# Side-chain edits in a nanobody against a bacterial ABM domain-containing protein

The site on this bacterial ABM domain-containing protein posed a mixed chemical problem. Its helical surface placed acidic groups beside aliphatic and aromatic ones, so a binder had to cover nonpolar patches without leaving buried carboxylates short of hydrogen bonds. The binder was a 126-residue nanobody.

Target sequence: MGRLREYKDLLIDWEMTPEDAVAIYLEWGNNGYRGGYQYAVRGKEDHSHYFVINTWNEKPTATLIYRNFDGAEELAVLPLPDALAGKFLEGVHHHKGVYPVNADVREWLETELYN

Starting nanobody: EVQLVESGGGVVQPGGSLRLSCAASGFTSRLSIMNWYRQAAGIERELIASITSSQLEIDVDSVKGRFTISRDNSENTMYLQMNSLRAEDTGLYYCAKLDLDEGEGGVIYDLDEIVWGQGTLVTVSS

Modelled complex:
């Protein structure tokens, strides 16, 4: 059973880069520009949904983010399955950071969304 | 070490224009987020605009349509074109740079490693 089925009808931006995600999510969305601040991201849609992979914790996680003019919101956080997590961490030489979704992770996320 | 030098501040009348520059020197990452902050007297420093190496631009609504951020990656320089200036735009304008280290298709960053310039003063006065 897909753990992301409630999000199956969202239009996911699979092309979000980690650089753009850090700017939108960490600099503007999570750094307290709420409560009367409005911002605009030029060259992007008014709102979007996307995933990032975070390796700061013991096990990497996929985070589904909703971004709009008011900021960003984490809709879901799923740990990567053990085999995929190990492969992912080896591929990034166990560096901690924020990463885009690669092909293997996208395939897994699509099973969680659409099954 | 990365150093940032702002320039272009000055005294202008309401409705006037200024163009601020922020030149980065020293070692810098291929990927970075560059920011403009402003600080009016007695107020906390506020983030007003950002631009990434991929040219993604973000700004606050209070400057929307009046300020334009841009960057020249080949010159490691960021700009802020400020039009239709108002008295409330008076303040010290700082550039800041967060370098993102590339690692296997992702980025590594440390918010404590943001580099700040010394600021350039903008005064909008009749």
């Amino acid at each position: 059973m897909g753990r992301l089925r409630e999000y199956k009808d969202l239009l996911i931006d699979w092309e979000m880069t980690p650089e753009d995600a850090v700017a939108i999510y960490l600099e503007w969305g999570n750094n307290g520009y709420r409560g009367g601040y409005q911002y605009a991201v030029r060259g992007k849609e008014d709102h979007s949904h996307y995933f990032v992979i975070n390796t700061w914790n013991e096990k990497p996680t996929a985070t589904l983010i909703y971004r709009n003019f008011d900021g960003a919101e984490e809709l879901a956080v799923l740990p990567l399955p053990d085999a995929l997590a190990g492969k992912f961490l080896e591929g990034v030489h166990h560096h901690k950071g924020v990463y885009p979704v690669n092909a293997d992770v996208r395939e897994w996320l699509e099973t969680e969304l659409y099954n | 070490e990365v150093q940032l030098v702002e320039s272009g501040g000055g005294v202008v009348q309401p409705g006037g224009s200024l163009r601020l520059s922020c030149a980065a020197s020293g070692f810098t990452s291929r990927l970075s987020i560059m920011n403009w902050y402003r600080q009016a007297a007695g107020i906390e420093r506020e983030l007003i605009a950002s631009i990434t190496s991929s040219q993604l631009e973000i700004d606050v609504d209070s400057v929307k349509g009046r300020f334009t951020i841009s960057r020249d990656n080949s010159e490691n320089t960021m700009y802020l074109q400020m039009n239709s200036l108002r008295a409330e735009d008076t303040g010290l304008y700082y550039c800041a740079k967060l370098d993102l280290d590339e690692g296997e298709g992702g980025v590594i960053y440390d918010l404590d490693e943001i580099v700040w310039g010394q600021g350039t003063l903008v005064t909008v006065s009749s």

All structures and binding outcomes were computed, and none was measured. Numbering runs sequentially along each chain, not by an antibody scheme, and residues belong to the binder unless marked as the target's. Each round made one edit to the template, the best design up to that point.

1. With Ser50Phe in CDR2, binding was predicted to be poorer. Serine had lain against target Trp28 and hydrogen-bonded to it, whereas the variant could not be placed reliably. Phenylalanine lacks the hydroxyl and probably needed more room than was available.

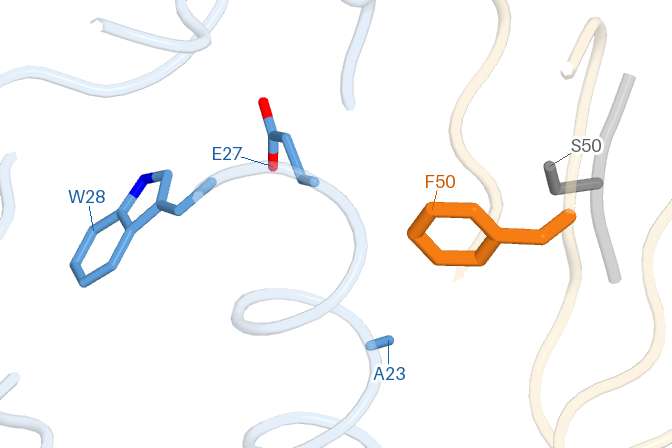
Ser50Phe is shown with the old side chain in gray, the new in orange, and target Ala23, Glu27 and Trp28 in blue. Only one of the repeated predictions is pictured each time, with dashes for its possible hydrogen bonds; some don't hold up in repeat predictions, and the text doesn't count them.

2. The binder bearing Asn35Pro in CDR1 was expected to stick less well than the template. Asparagine had only grazed target Glu27, yet the variant had no dependable binding geometry. Proline restricts the backbone and removes an amide hydrogen, which may have disturbed the local fold.

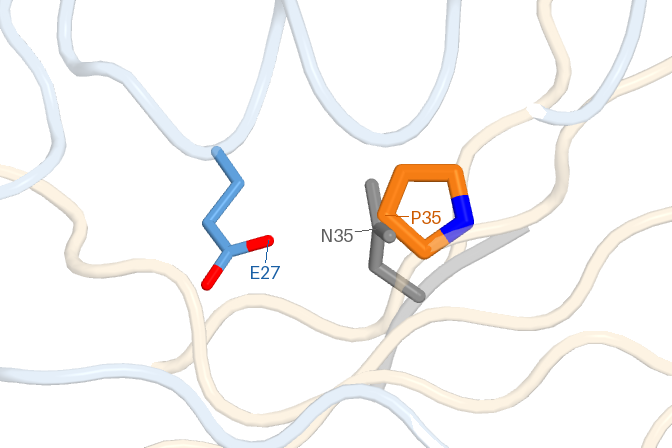
Asn35Pro is shown beside target Glu27.

3. Ile58His in CDR2 loosened the modelled hold. Isoleucine had nestled among target Ala23, Ile24, Trp28, Tyr39 and Val41, and no convincing complex emerged with histidine. A polar imidazole presumably suited this hydrophobic patch poorly.

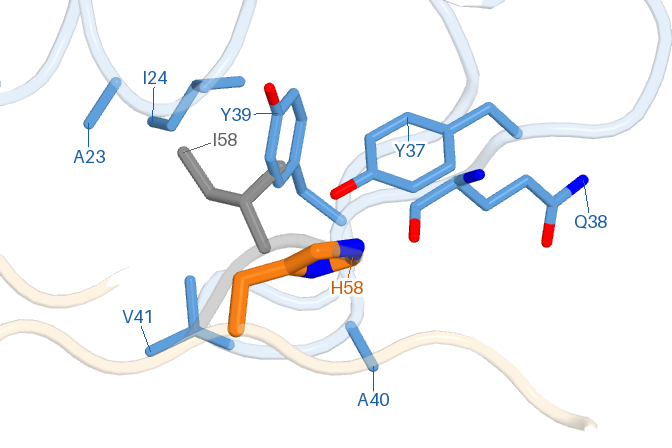
Ile58His is shown with target Ala23, Ile24 and the stretch from Tyr37 to Val41.

4. The predicted effect of Leu31Lys in CDR1 on target engagement was a large improvement. Leucine had scarcely reached target Glu19, while lysine lay against it and hydrogen-bonded to the backbone of target Val98. A long chain ending in an amine plausibly suited both the acidic surroundings and a backbone carbonyl. The binder shifted, gaining hydrogen bonds from Asn35 to target Glu27 and from Ser54 to target Thr17, while giving up links to target Arg42 and Gly91. This variant became the template.

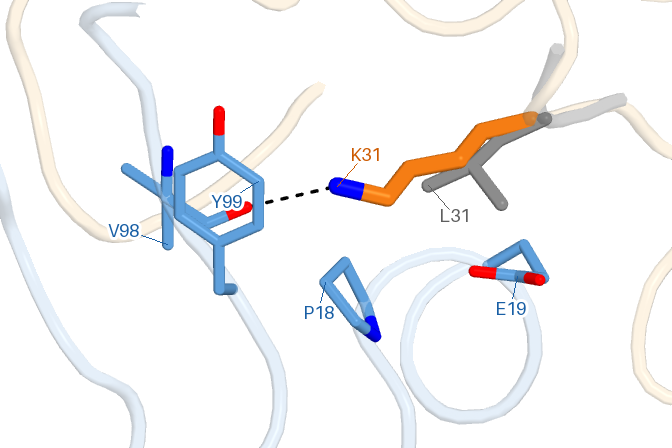
Leu31Lys is shown with target Pro18, Glu19, Val98 and Tyr99, the old binder overlaid on the new pose.

5. Leu100His in CDR3 was computed to disfavor complex formation strongly. Leucine had rested on target Glu19 and Val22, whereas histidine hydrogen-bonded to the glutamate but left the valine. The binder moved, and Lys31 and Asn35 lost their new bonds. The added polar contact apparently did not repay these losses.

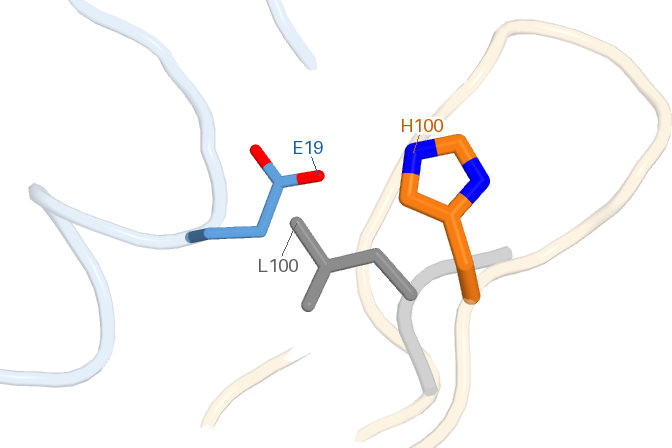
Leu100His is shown beside target Glu19, the old binder overlaid on the new pose.

6. In the predictions, Tyr109Leu in CDR3 appeared to compromise binding severely. Tyrosine had leaned on target Pro18, but leucine found no consistent partner. The repositioned binder regained links to target Arg42 and lost hydrogen bonds to target Val98, Glu27 and Thr17, suggesting that tyrosine had helped maintain the template's orientation.

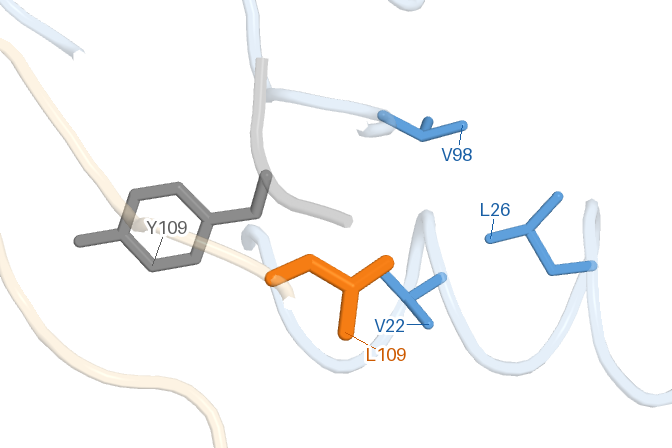
Tyr109Leu is shown with target Val22, Leu26 and Val98, the old binder overlaid on the new pose.

7. With Leu98Val in CDR3, binding was predicted to be far poorer. Both residues only brushed target Glu27, so their own contacts did not explain the result. The binder shifted, and Lys31 traded its bond to target Val98 for a salt bridge with target Glu19, while Ser54 left target Thr17. The shorter, beta-branched valine may have reshaped the base of the loop.

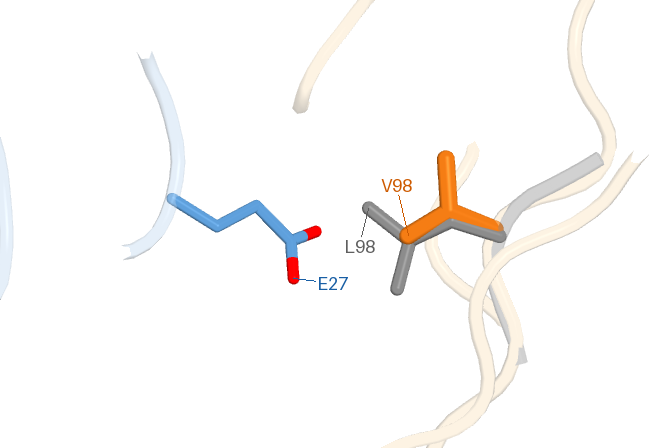
Leu98Val is shown beside target Glu27, the old binder overlaid on the new pose.

8. The binder bearing Ser50Phe, this time alongside Lys31, was expected to stick far less well than the template. Serine had still bonded to target Trp28, and phenylalanine again left the complex without a reliable arrangement. The gain in CDR1 evidently could not compensate.

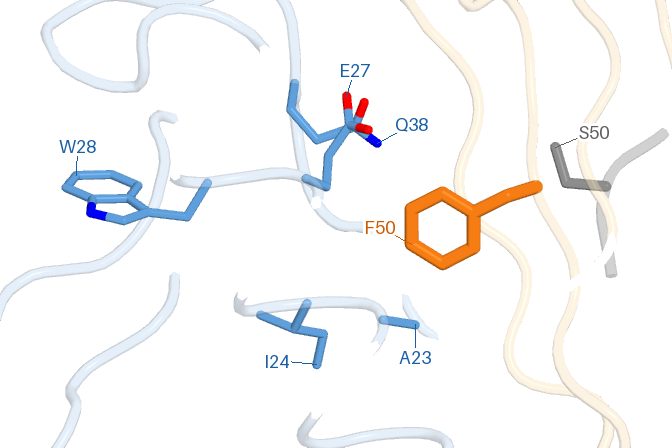
Ser50Phe is shown with target Ala23, Ile24, Glu27, Trp28 and Gln38.

9. Ser53Arg in CDR2 tightened the modelled hold. Serine had hydrogen-bonded to target Glu19, which arginine merely skimmed, so direct contact did not account for the gain. Positive charge near an acidic surface may have helped. Elsewhere, Glu104 met target Trp56, the Ile108 backbone bonded to target Arg67, and Tyr109 bonded to the backbone of target Ala72, although Ser54 lost target Thr17. This variant, carrying Lys31 and Arg53, became the template.

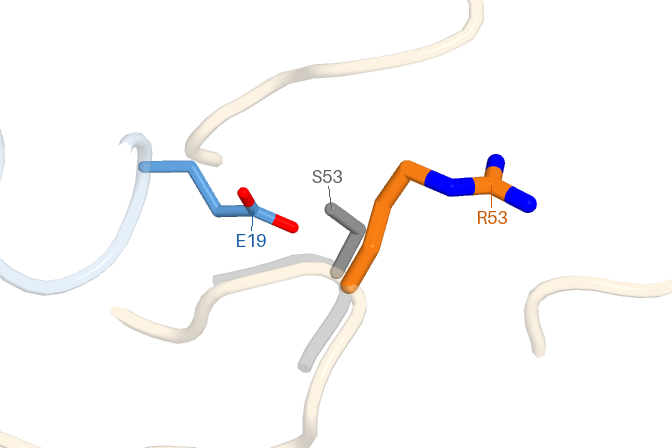
Ser53Arg is shown beside target Glu19.

10. The predicted effect of Ser50Ile on target engagement was a large reduction. With the serine facing target Trp28 replaced, no trustworthy complex was obtained. Isoleucine and phenylalanine both add bulk and remove the hydroxyl, so either crowding or the missing hydrogen bond could have been responsible.

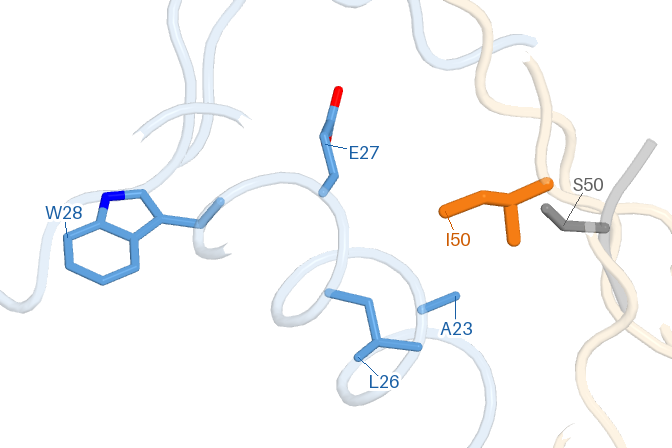
Ser50Ile is shown with target Ala23, Leu26, Glu27 and Trp28.

11. Tyr109Gly was computed to disfavor complex formation strongly. Tyrosine had covered target Ala72 and bonded to its backbone, whereas glycine made only glancing contact with target Leu26 and Arg67. Removing the side chain probably cost the loop an anchor and made it more flexible.

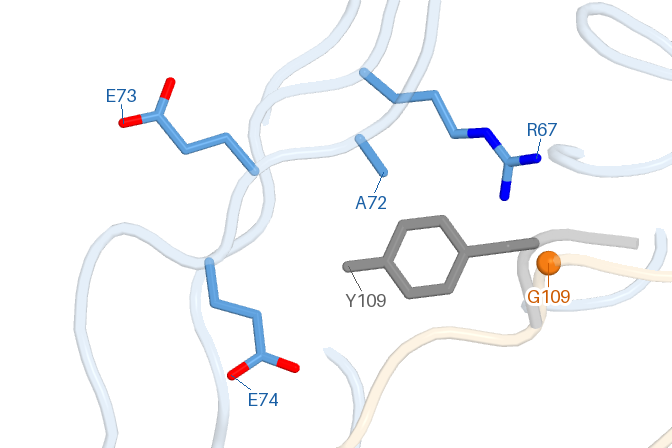
Tyr109Gly is shown with target Arg67, Ala72, Glu73 and Glu74.

12. In the predictions, Val107Phe in CDR3 appeared to weaken binding greatly. Both side chains sat against target Ile65 and Ala72. The losses came in the framework, where Leu47 and Val60 parted from target Tyr33, and Asp61 lost its backbone bond to target Gln38. Accommodating the larger ring may have strained that part of the interface.

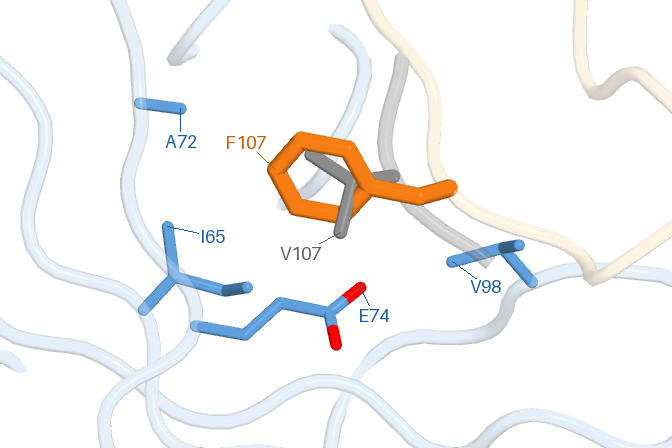
Val107Phe is shown with target Ile65, Ala72, Glu74 and Val98.

13. With Gly103Asp in CDR3, binding was predicted to be much poorer. The glycine backbone had hydrogen-bonded to target Trp56, and the variant's placement was uncertain. Aspartate may have lacked room or prevented a backbone conformation open to glycine.

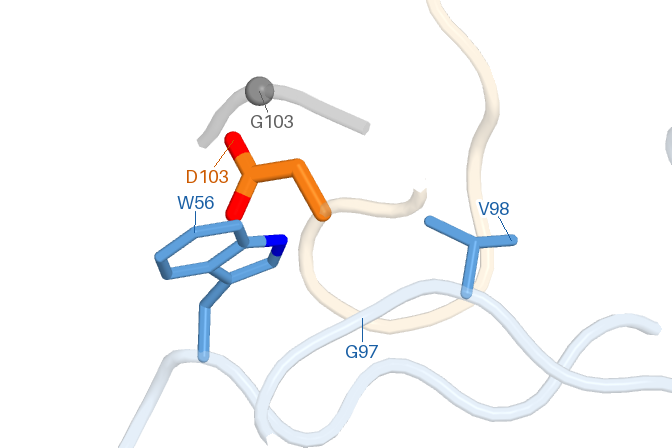
Gly103Asp is shown with target Trp56, Gly97 and Val98, the variant overlaid on the earlier design's pose.

14. The binder bearing Leu56Gln in CDR2 was expected to stick much less well than the template. Leucine had fitted against target Asp20, Ile24, Val41 and Arg42, while glutamine left the valine and hardly met the others. Hydrogen bonds to target Val98, Gln38 and Trp56 also disappeared. A polar amide was presumably a poor substitute for leucine's hydrophobic tip.

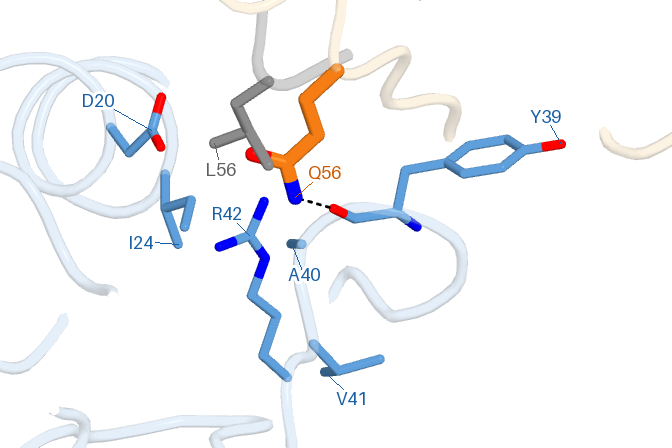
Leu56Gln is shown with target Asp20, Ile24 and the stretch from Tyr39 to Arg42.

15. Tyr109Asp loosened the modelled hold. Aspartate lost tyrosine's contacts with target Ala72 and only brushed target Leu26 and Arg67. Leu47 also left target Glu27, and Asp59 lost its backbone bond to target Ala40. Like leucine and glycine, aspartate probably lacked the reach of the hydroxyl-bearing ring.

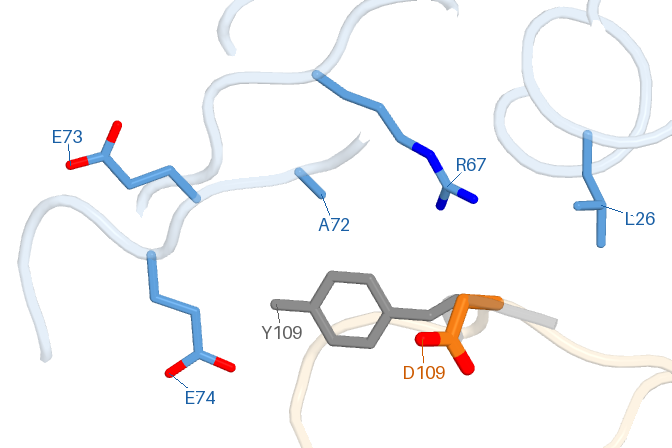
Tyr109Asp is shown with target Leu26, Arg67, Ala72, Glu73 and Glu74.

The best design was the round 9 variant, which combined Leu31Lys and Ser53Arg. Its interface was modelled with confidence, and it was predicted to bind far better than the starting nanobody.

Final nanobody: EVQLVESGGGVVQPGGSLRLSCAASGFTSRKSIMNWYRQAAGIERELIASITRSQLEIDVDSVKGRFTISRDNSENTMYLQMNSLRAEDTGLYYCAKLDLDEGEGGVIYDLDEIVWGQGTLVTVSS

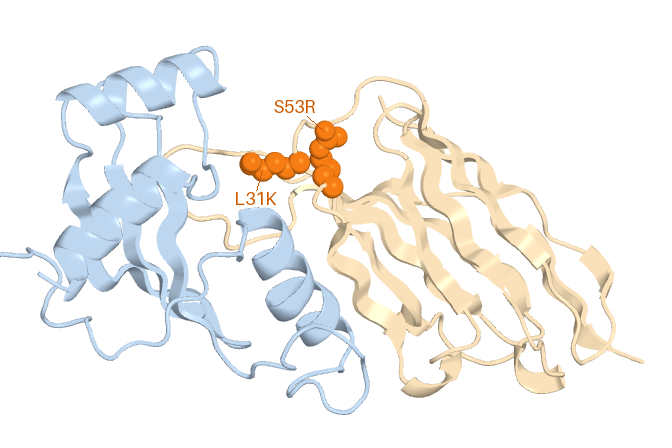
The whole final complex is shown with the target in pale blue, the binder in pale orange, and Lys31 and Arg53 as orange spheres.

Overall, the predictions favored a hydrophobic CDR2 core, with Leu56 and Ile58 against target Ile24 and Val41, and a small, hydrogen-bonding Ser50 at target Trp28. Near target Glu19 they favored long, basic side chains: Lys31, which reached the target Val98 backbone, and Arg53, whose benefit seemed indirect. In CDR3 they preferred leucine at 98 and 100, glycine at 103, compact valine at 107 and tyrosine at 109. They disfavored added bulk at 50 or 107, polar replacements at 56, 58 or 100, shorter side chains at 98 or 109, aspartate at 103 and proline at 35.